# A nanobody against a PTS sugar transporter IIA subunit

The surface covered by this nanobody was a patch of neighbouring helices and short loops, where hydrophobic side chains lay among polar and acidic ones. It belongs to subunit IIA of a PTS sugar transporter from Erysipelotrichaceae, and the sequence shown may be one domain of that protein.

Target: MNVGMILISHGEFAKAALGSAEMIAGPQEQIIALALTEDKSLETLESEIVEAYQTLMKENDQVLALCDIYGGTPFNALLKTMLKGTPILAYTGLSLPLLIDLIFSRNTMNSMDELKKHILETQNMVLKEIELPSFDDEDEED

Starting nanobody: QVQLQESGGGLVQAGGSLRLSCAASGNTFIIYGMGWYRQAPGKEREFVAAIYIFGTTRYADSVKGRFTISRDNAKNTVYLQMNSLKPEDTAVYYCASGNQQYWGQGTQVTVSS

A model of the two together, with the target as the first chain:
């Protein structure tokens, strides 16, 4: 199953996240990053989402979207597109580790249900406290 | 430049085991998202197993419980442990980056009955 992706954010965040991911994974195909600029209307962003969806569906079986923040304008534009009938699987919380994982994983799934399960597992791993190494060998003295 | 090299293929009797290796050179981040694929003569290449950046794994239904994917980051190597092999597992096995942009040359696995 091939999965196209749309990344949507306030400003250049989505485009920059894709650029950073490409430093690690190399150039990527079938991922479209959209920016909400200060002068862009909600309706214009909705139209861009629909156009990106149509472009991606030319070569993919499904489309996954990630937006930056729950409840923001990118979120609302995406939700309105979905309410009007565009079938997109969508999540908030676009982050670099999640994006890099999906670049490697999205096209290895047999179904959208498998993809949903994988996304949940990945999300539980993207935030970790950085801890100092333990030297417990010194603590075992009698 | 990324280069992937498979090894460990060969002839084995049904019920036997093999361990395939995929050594990566160049961009070592690639081993964080790697997969194994296989192609039998006259058939399309099919997915076998993947290991993803955070260590989660996925397997084709035909190999679940028999095959295990793993990696050794220090050696920049991904492994496929294949147990309880069946004649149906006979194929050329390829390692690939998870995004399928980079592929190894393949290693032959032949399982005799």
């Amino acid at each position: 199953m091939n999965v196209g992706m749309i990344l949507i954010s306030h400003g250049e965040f989505a485009k920059a996240a894709l650029g950073s991911a490409e430093m690690i994974a190399g150039p990527q195909e079938q991922i479209i990053a959209l920016a909400l600029t200060e002068d862009k209307s909600l309706e214009t962003l909705e139209s861009e989402i629909v156009e990106a969806y149509q472009t991606l569906m030319k070569e993919n079986d499904q489309v996954l979207a990630l937006c930056d923040i729950y409840g923001g304008t990118p979120f609302n534009a995406l939700l309105k597109t979905m309410l009007k009938g565009t079938p997109i699987l969508a999540y908030t919380g676009l982050s670099l580790p999640l994006l890099i994982d999906l670049i490697f994983s999205r096209n290895t799934m047999n179904s959208m249900d498998e993809l949903k399960k994988h996304i949940l597992e990945t999300q539980n791993m993207v935030l970790k406290e950085i801890e100092l190494p333990s030297f417990d060998d010194e603590d075992e003295e009698d | 430049q990324v280069q992937l090299q498979e090894s460990g293929g060969g002839l084995v009797q049904a019920g036997g085991s093999l361990r395939l290796s995929c050594a990566a050179s160049g961009n070592t981040f690639i081993i964080y998202g790697m997969g194994w694929y296989r192609q039998a003569p006259g058939k399309e290449r099919e997915f076998v197993a993947a290991i993803y950046i955070f260590g989660t794994t996925r397997y084709a239904d035909s190999v679940k419980g028999r095959f295990t994917i793993s990696r050794d980051n220090a050696k920049n190597t991904v492994y496929l442990q294949m147990n309880s092999l069946k004649p149906e597992d006979t194929a050329v096995y390829y390692c690939a980056s998870g995004n399928q942009q980079y592929w190894g040359q393949g290693t032959q696995v032949t399982v005799s009955s």

Residues are numbered sequentially along each chain, not by an antibody scheme. All structures and changes in binding described here were computed, and none was measured. Each variant was built on the running best and compared with it.

## 1. G33K and G98Y

The first variant replaced two binder glycines: G33 in CDR1, which grazed target F104, and G98 in CDR3, which grazed target F104 and T108.

It scored far below the starting design and yielded no reliable pose. Glycine has no side chain, so there may have been too little room near F104 for two large ones, though either mutation could have been responsible.

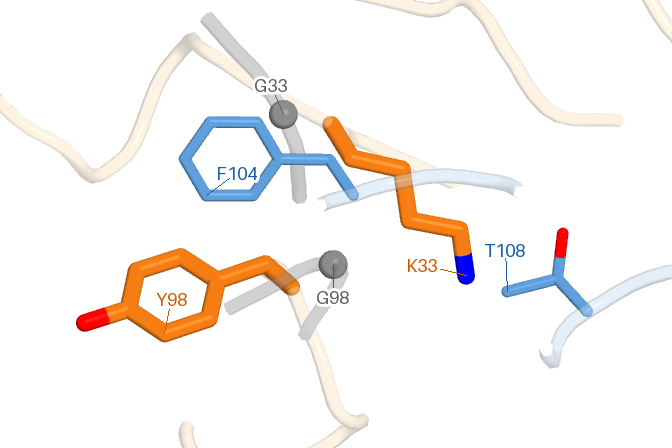
G33K and G98Y beside target F104 and T108, with old side chains in gray, new ones in orange and target residues in blue. In every panel, a dashed line is a polar contact in that particular model; the discussion ignores those that don't recur across predictions.

## 2. Y52L and T56S

In the binder's CDR2, Y52 lay against target F104, S105, T108, M109 and H118, and hydrogen-bonded to T108. Nearby, binder T56 rested on target M125. They became leucine and serine.

The modelled interface deteriorated sharply, and the nanobody could not be placed with confidence. Losing the tyrosine's broad contact seemed the likelier cause, but this pair could not separate the two mutations.

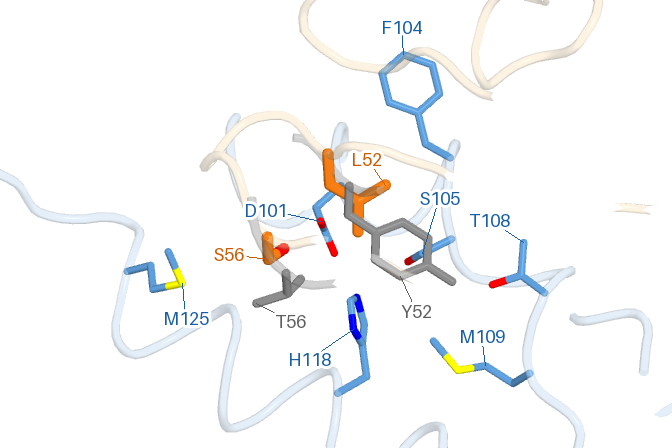
Y52L and T56S with target F104, S105, T108, M109, H118 and M125.

## 3. Y52I

Next, binder Y52 alone was changed to isoleucine, giving up the ring and hydroxyl that met the target around T108.

The result fell far below the running best, again without a trustworthy pose. Isoleucine is hydrophobic, but it is shorter than tyrosine and has no hydrogen-bonding side chain, so it probably could not span the same site.

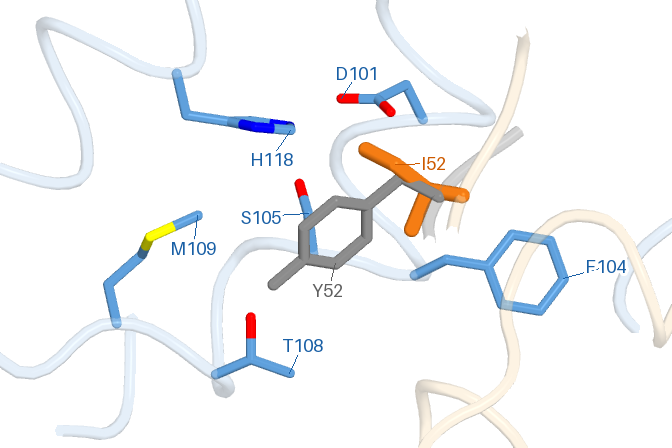
Y52I laid onto the earlier design's pose, with target F104, S105, T108, M109 and H118.

## 4. T56A

This mutation trimmed binder T56, which touched target M125, to alanine.

The variant scored about level with the running best and was not kept. A56 made no lasting contact with the target, which suggested that the threonine's contact had contributed little.

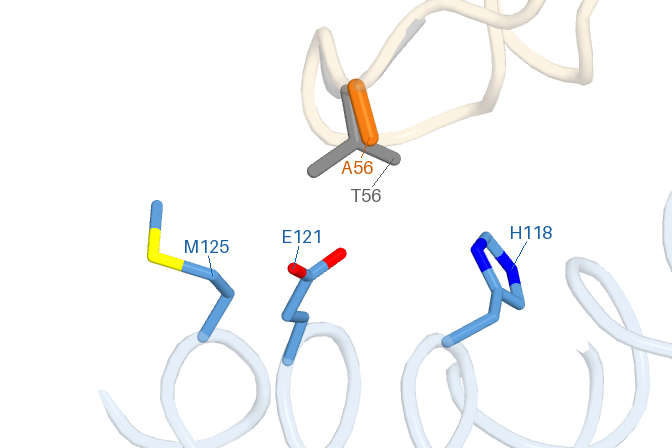
T56A near target H118, E121 and M125.

## 5. T56K and G98S

Here lysine replaced binder T56, beside target M125, and serine replaced binder G98, which brushed target F104 and T108.

The modelled interface neither improved nor deteriorated appreciably, so the starting design stayed. Yet K56 leaned on target E121 and formed a salt bridge with it, while S98 hydrogen-bonded to the backbone of target F104. Binder Q101 also gained hydrogen bonds to target Q28 and the backbone of P27. Polar groups give up water to make such bonds, which may explain why there was no net gain.

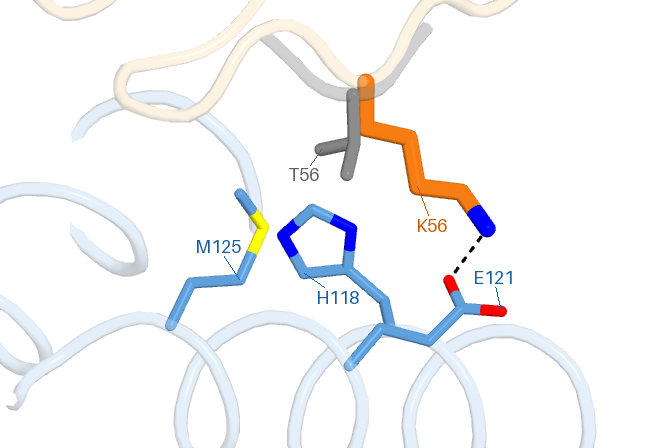
T56K near target H118, E121 and M125.

## 6. Y52K

Binder Y52, which reached from target F104 across to H118, now became lysine.

This variant scored far below the running best, and no dependable pose emerged. Lysine has length, but a flexible chain with a charged tip was presumably a poor substitute for a flat ring against F104 and M109.

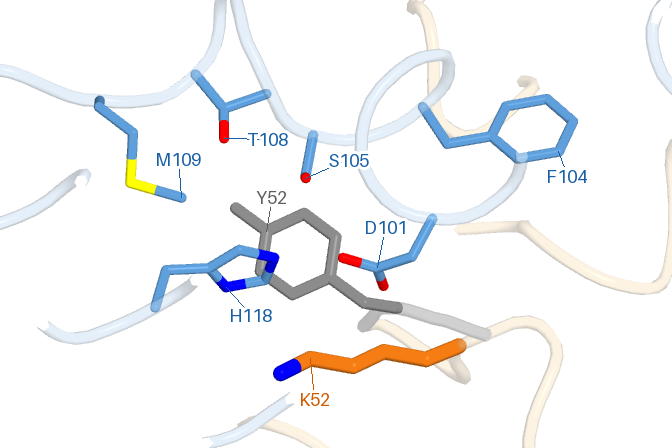
Y52K among target F104, S105, T108, M109 and H118.

## 7. N27D and G33Q

Both mutations lay in the binder's CDR1, where N27 hydrogen-bonded to the backbone of target I24 and G33 lay just within reach of target F104.

The modelled interface deteriorated, and the pose shifted. D27 held no steady contact, while Q33 pressed against target F104 and T108. Binder Y32 picked up target I24 and F104, and binder T56 met target E121. Aspartate lacks asparagine's amide donor, and the added bulk at 33 may have displaced the nanobody, but the two effects could not be separated.

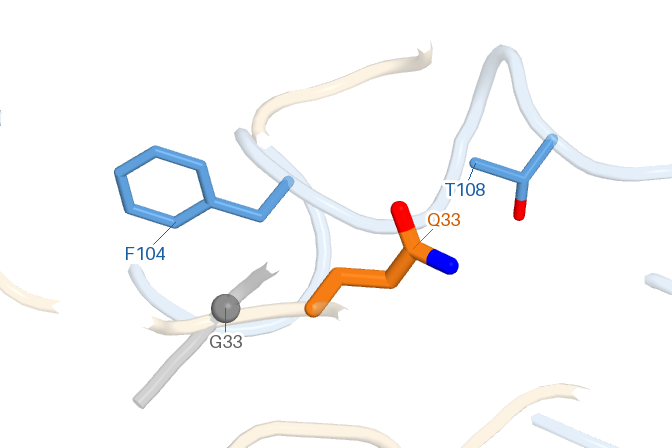
G33Q beside target F104 and T108.

## 8. F54Y

Binder F54, in CDR2, covered target P97, D101, T122, M125 and V126. Tyrosine added a hydroxyl to its ring.

The variant scored much the same as the running best and was set aside. Y54 kept all those partners except D101. The ring apparently did the work on this mostly nonpolar patch, and the hydroxyl offered no clear benefit.

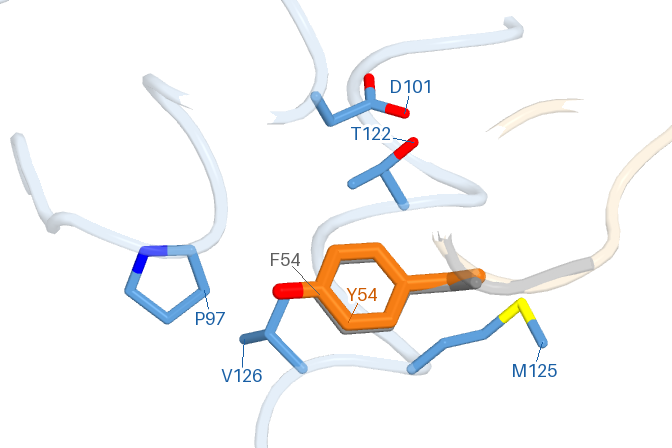
F54Y with target P97, D101, T122, M125 and V126.

## 9. I53M

Binder I53, also in CDR2, sat against target I100 and D101. It was exchanged for methionine.

The modelled interface improved, and this variant became the running best. M53 touched target P97 and I100, and binder Y32 settled against target I24, I100 and F104. Meanwhile binder F54 lost target P97, and binder T56 lost target M125. The longer, unbranched methionine probably adapted better to this hydrophobic surface and let its neighbours repack.

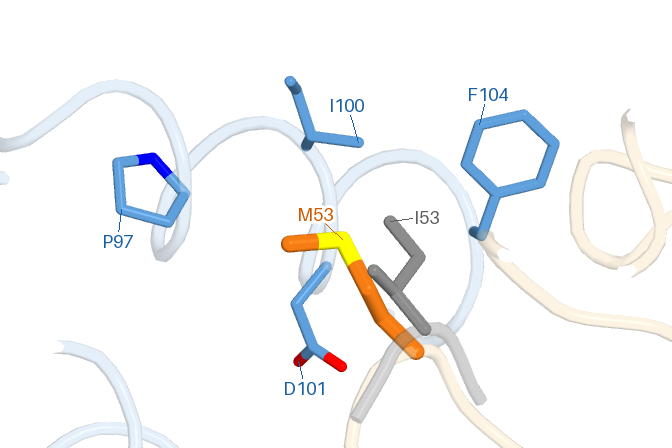
I53M with target P97, I100, D101 and F104.

## 10. T56V

With M53 in place, binder T56 only skimmed target H118 and E121. Valine kept its shape but replaced its hydroxyl with a methyl group.

This variant scored below the running best. V56 made contact with target E121 and M125, while binder Q101 lost a hydrogen bond that it had by then formed to the backbone of target P27. Those contacts did not clearly explain the decline, particularly since alanine had also removed the hydroxyl, without cost, in the starting design.

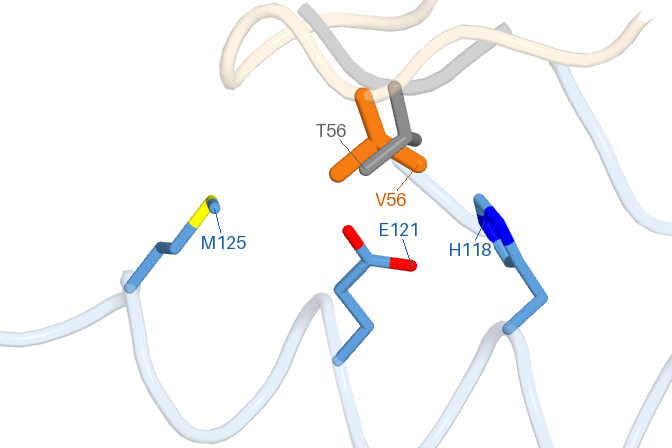
T56V near target H118, E121 and M125.

## 11. F54T

In the running best, binder F54 lay on target T122, M125 and V126. It was replaced by the small, polar threonine.

A steep deterioration of the modelled interface followed. T54 still reached T122 and M125, but not V126. Binder Y32 also lost target I100 and F104, and binder Y52 no longer packed against target T108. The ring may therefore have helped to seat the wider interface as well as covering its own patch.

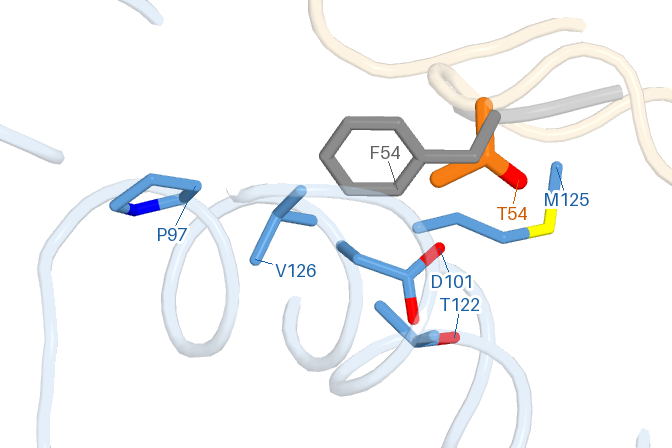
F54T with target P97, T122, M125 and V126.

## 12. Y52L

Leucine was tried again at binder position 52, now as a single mutation of the M53 design. The tyrosine there touched target S105, T108, M109 and H118 and hydrogen-bonded to T108.

The variant ended far below the running best. L52 reached only target F104 and S105, and a new contact between binder F29 and target I24 did not compensate. Leucine alone was thus enough for a large predicted loss, probably because it left the far side of the site uncovered and the hydrogen bond unmade.

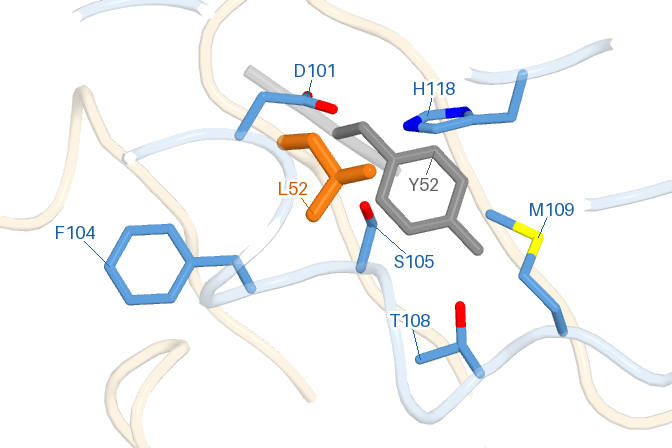
Y52L with target F104, S105, T108, M109 and H118.

## 13. F54L

Leucine next replaced binder F54, over target T122, M125 and V126, keeping the position hydrophobic without a ring.

The modelled interface deteriorated greatly. L54 touched the same three residues, so the list of partners did not explain the loss. Since tyrosine had been tolerated and threonine had not, the patch seemed to need the broad face of an aromatic ring.

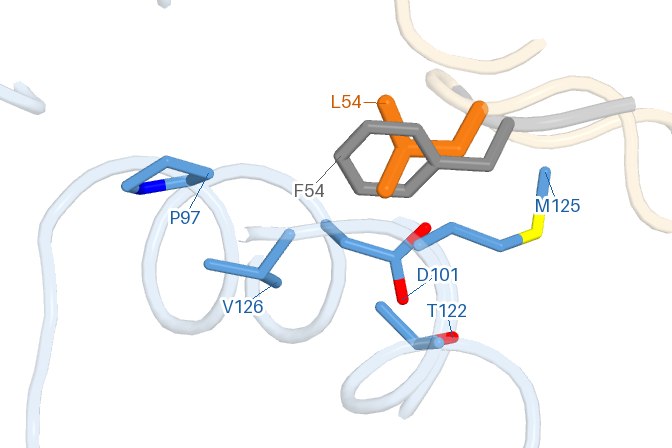
F54L with target P97, T122, M125 and V126.

## 14. F29S and N99I

Binder F29 in CDR1 and binder N99 in CDR3 both touched target F104. They became serine and isoleucine, respectively.

The pair scored above the running best and was carried forward. S29 made no stable contact, whereas I99 nestled against target A25, I103 and F104, and its backbone hydrogen-bonded to target Q28. Binder A50 and Y52 gained target F104, and binder F47 gained target T108. Binder Y32 let go of F104, and binder Q101 lost its bond to the backbone of target P27. Isoleucine plausibly suited this nonpolar cluster better than asparagine, although neither mutation was tested alone.

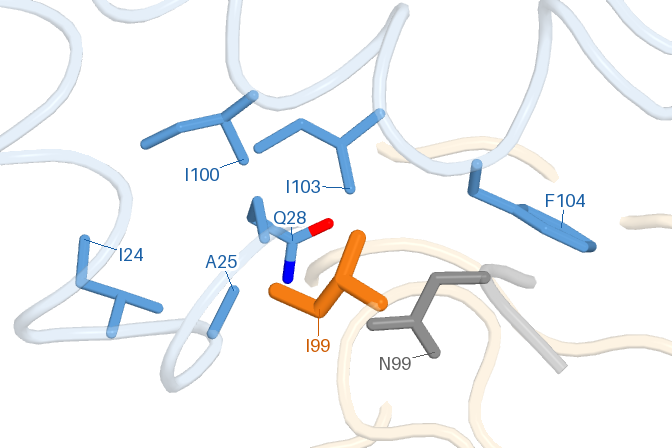
N99I with target A25, Q28, I103 and F104.

## 15. Y52W

Binder Y52 now contacted target F104, S105, M109 and H118 and still hydrogen-bonded to T108. Tryptophan offered a larger ring system.

It scored far below the running best. W52 kept the four packing partners but lost the hydrogen bond. Binder F47 also came away from target T108, and binder R58 stopped packing on target T108 and M109. Aromatic character was evidently not enough, and the site seemed to need tyrosine's particular size and hydroxyl.

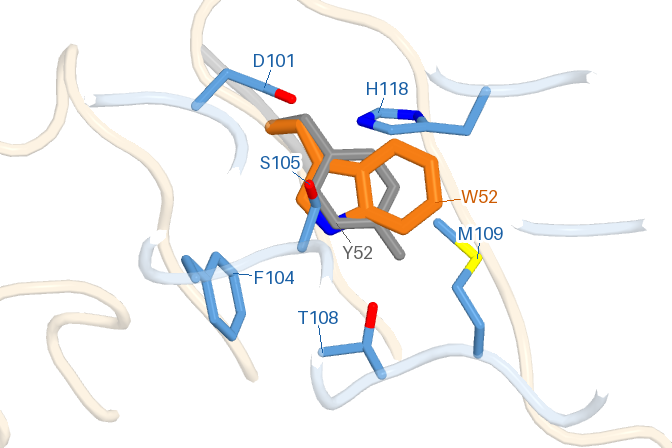
Y52W with target F104, S105, T108, M109 and H118.

## 16. F54W and Q100A

Tryptophan replaced binder F54, on target T122, M125 and V126. In CDR3, alanine replaced binder Q100, which hydrogen-bonded to the backbone of target I24 and leaned on A25.

Together they made the modelled interface deteriorate. W54 kept the three contacts and added target P97, but A100 scarcely reached A25, and binder I99 lost target F104. A loosened CDR3 could account for the decline, although a cost from the bulkier ring could not be excluded.

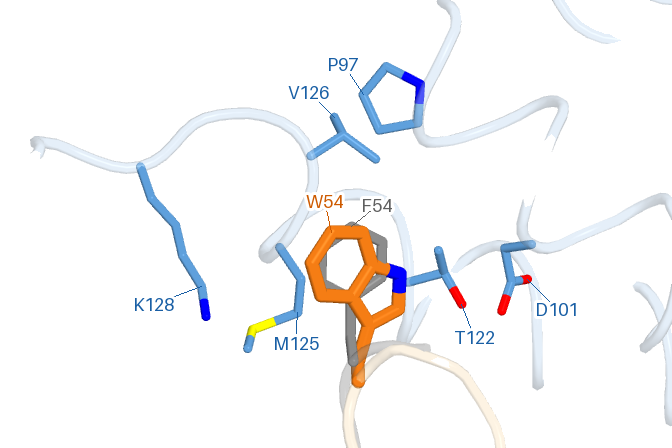
F54W with target P97, T122, M125 and V126.

## 17. R58G

Binder R58, in CDR2, lay on target T108 and M109, hydrogen-bonded to N110 and the T108 backbone, and formed a salt bridge with E114. Glycine removed that whole side chain.

The modelled interface improved, and the mutation was kept. G58 had no persistent contact, but the backbone of binder Y59 hydrogen-bonded to target N110, and binder D61 both packed against N110 and hydrogen-bonded to it. Removing the long arginine may have let this stretch of the nanobody settle closer to the target loop.

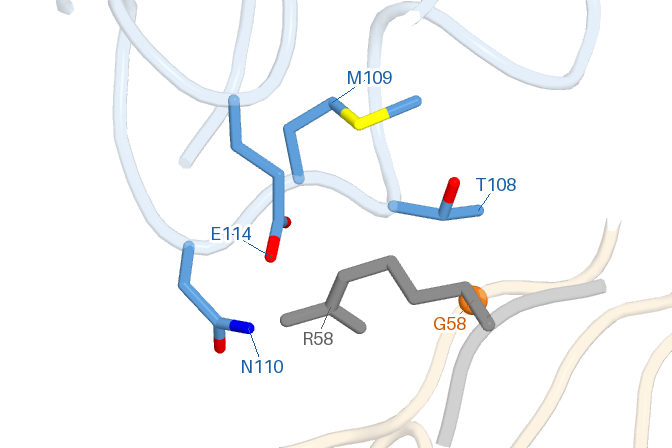
R58G with target T108, M109, N110 and E114.

## What this target wants from a binder

The best design overall carried F29S, I53M, R58G and N99I. It scored far above the start, and its interface was predicted with confidence.

Final nanobody: QVQLQESGGGLVQAGGSLRLSCAASGNTSIIYGMGWYRQAPGKEREFVAAIYMFGTTGYADSVKGRFTISRDNAKNTVYLQMNSLKPEDTAVYYCASGIQQYWGQGTQVTVSS

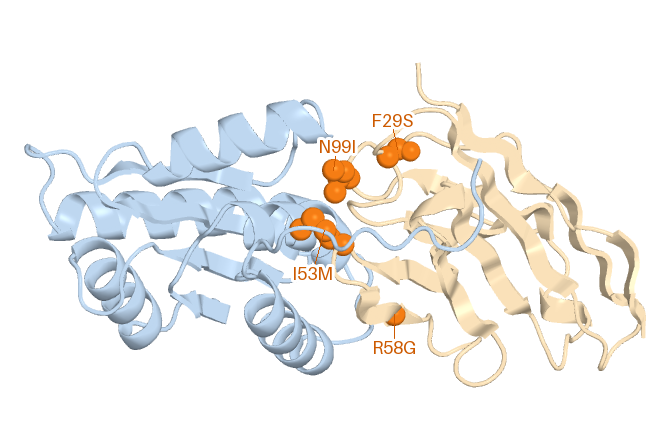
The whole final complex, with the target in pale blue, the binder in pale orange and side chains that differ from the start as orange spheres.

The predictions favored a core built on three adjacent CDR2 residues of the binder. Position 52 needed tyrosine, covering target F104, S105, M109 and H118 and hydrogen-bonding to T108. Position 53 did better with methionine than isoleucine against target P97 and I100. Position 54 needed an aromatic ring over target T122, M125 and V126, with phenylalanine and tyrosine about equal.

In CDR3, the favored design placed hydrophobic I99, introduced together with S29, against target A25, I103 and F104, and kept binder Q100 bonded to the backbone of target I24. Binder Y32, F47 and A50 added further packing. At the target's N110 loop, the predictions preferred glycine to arginine at binder position 58, with binder Y59 and D61 bonding to N110 and framework K64 pairing with target E114.

The predictions argued against leucine, isoleucine, lysine or tryptophan at binder position 52, leucine or threonine at 54, and valine at 56. Large side chains at binder position 33 also looked risky, though they were tried only alongside other mutations. Above all, the predictions favored a close fit on the target's hydrophobic patches, while extra hydrogen bonds and salt bridges did not reliably improve a design.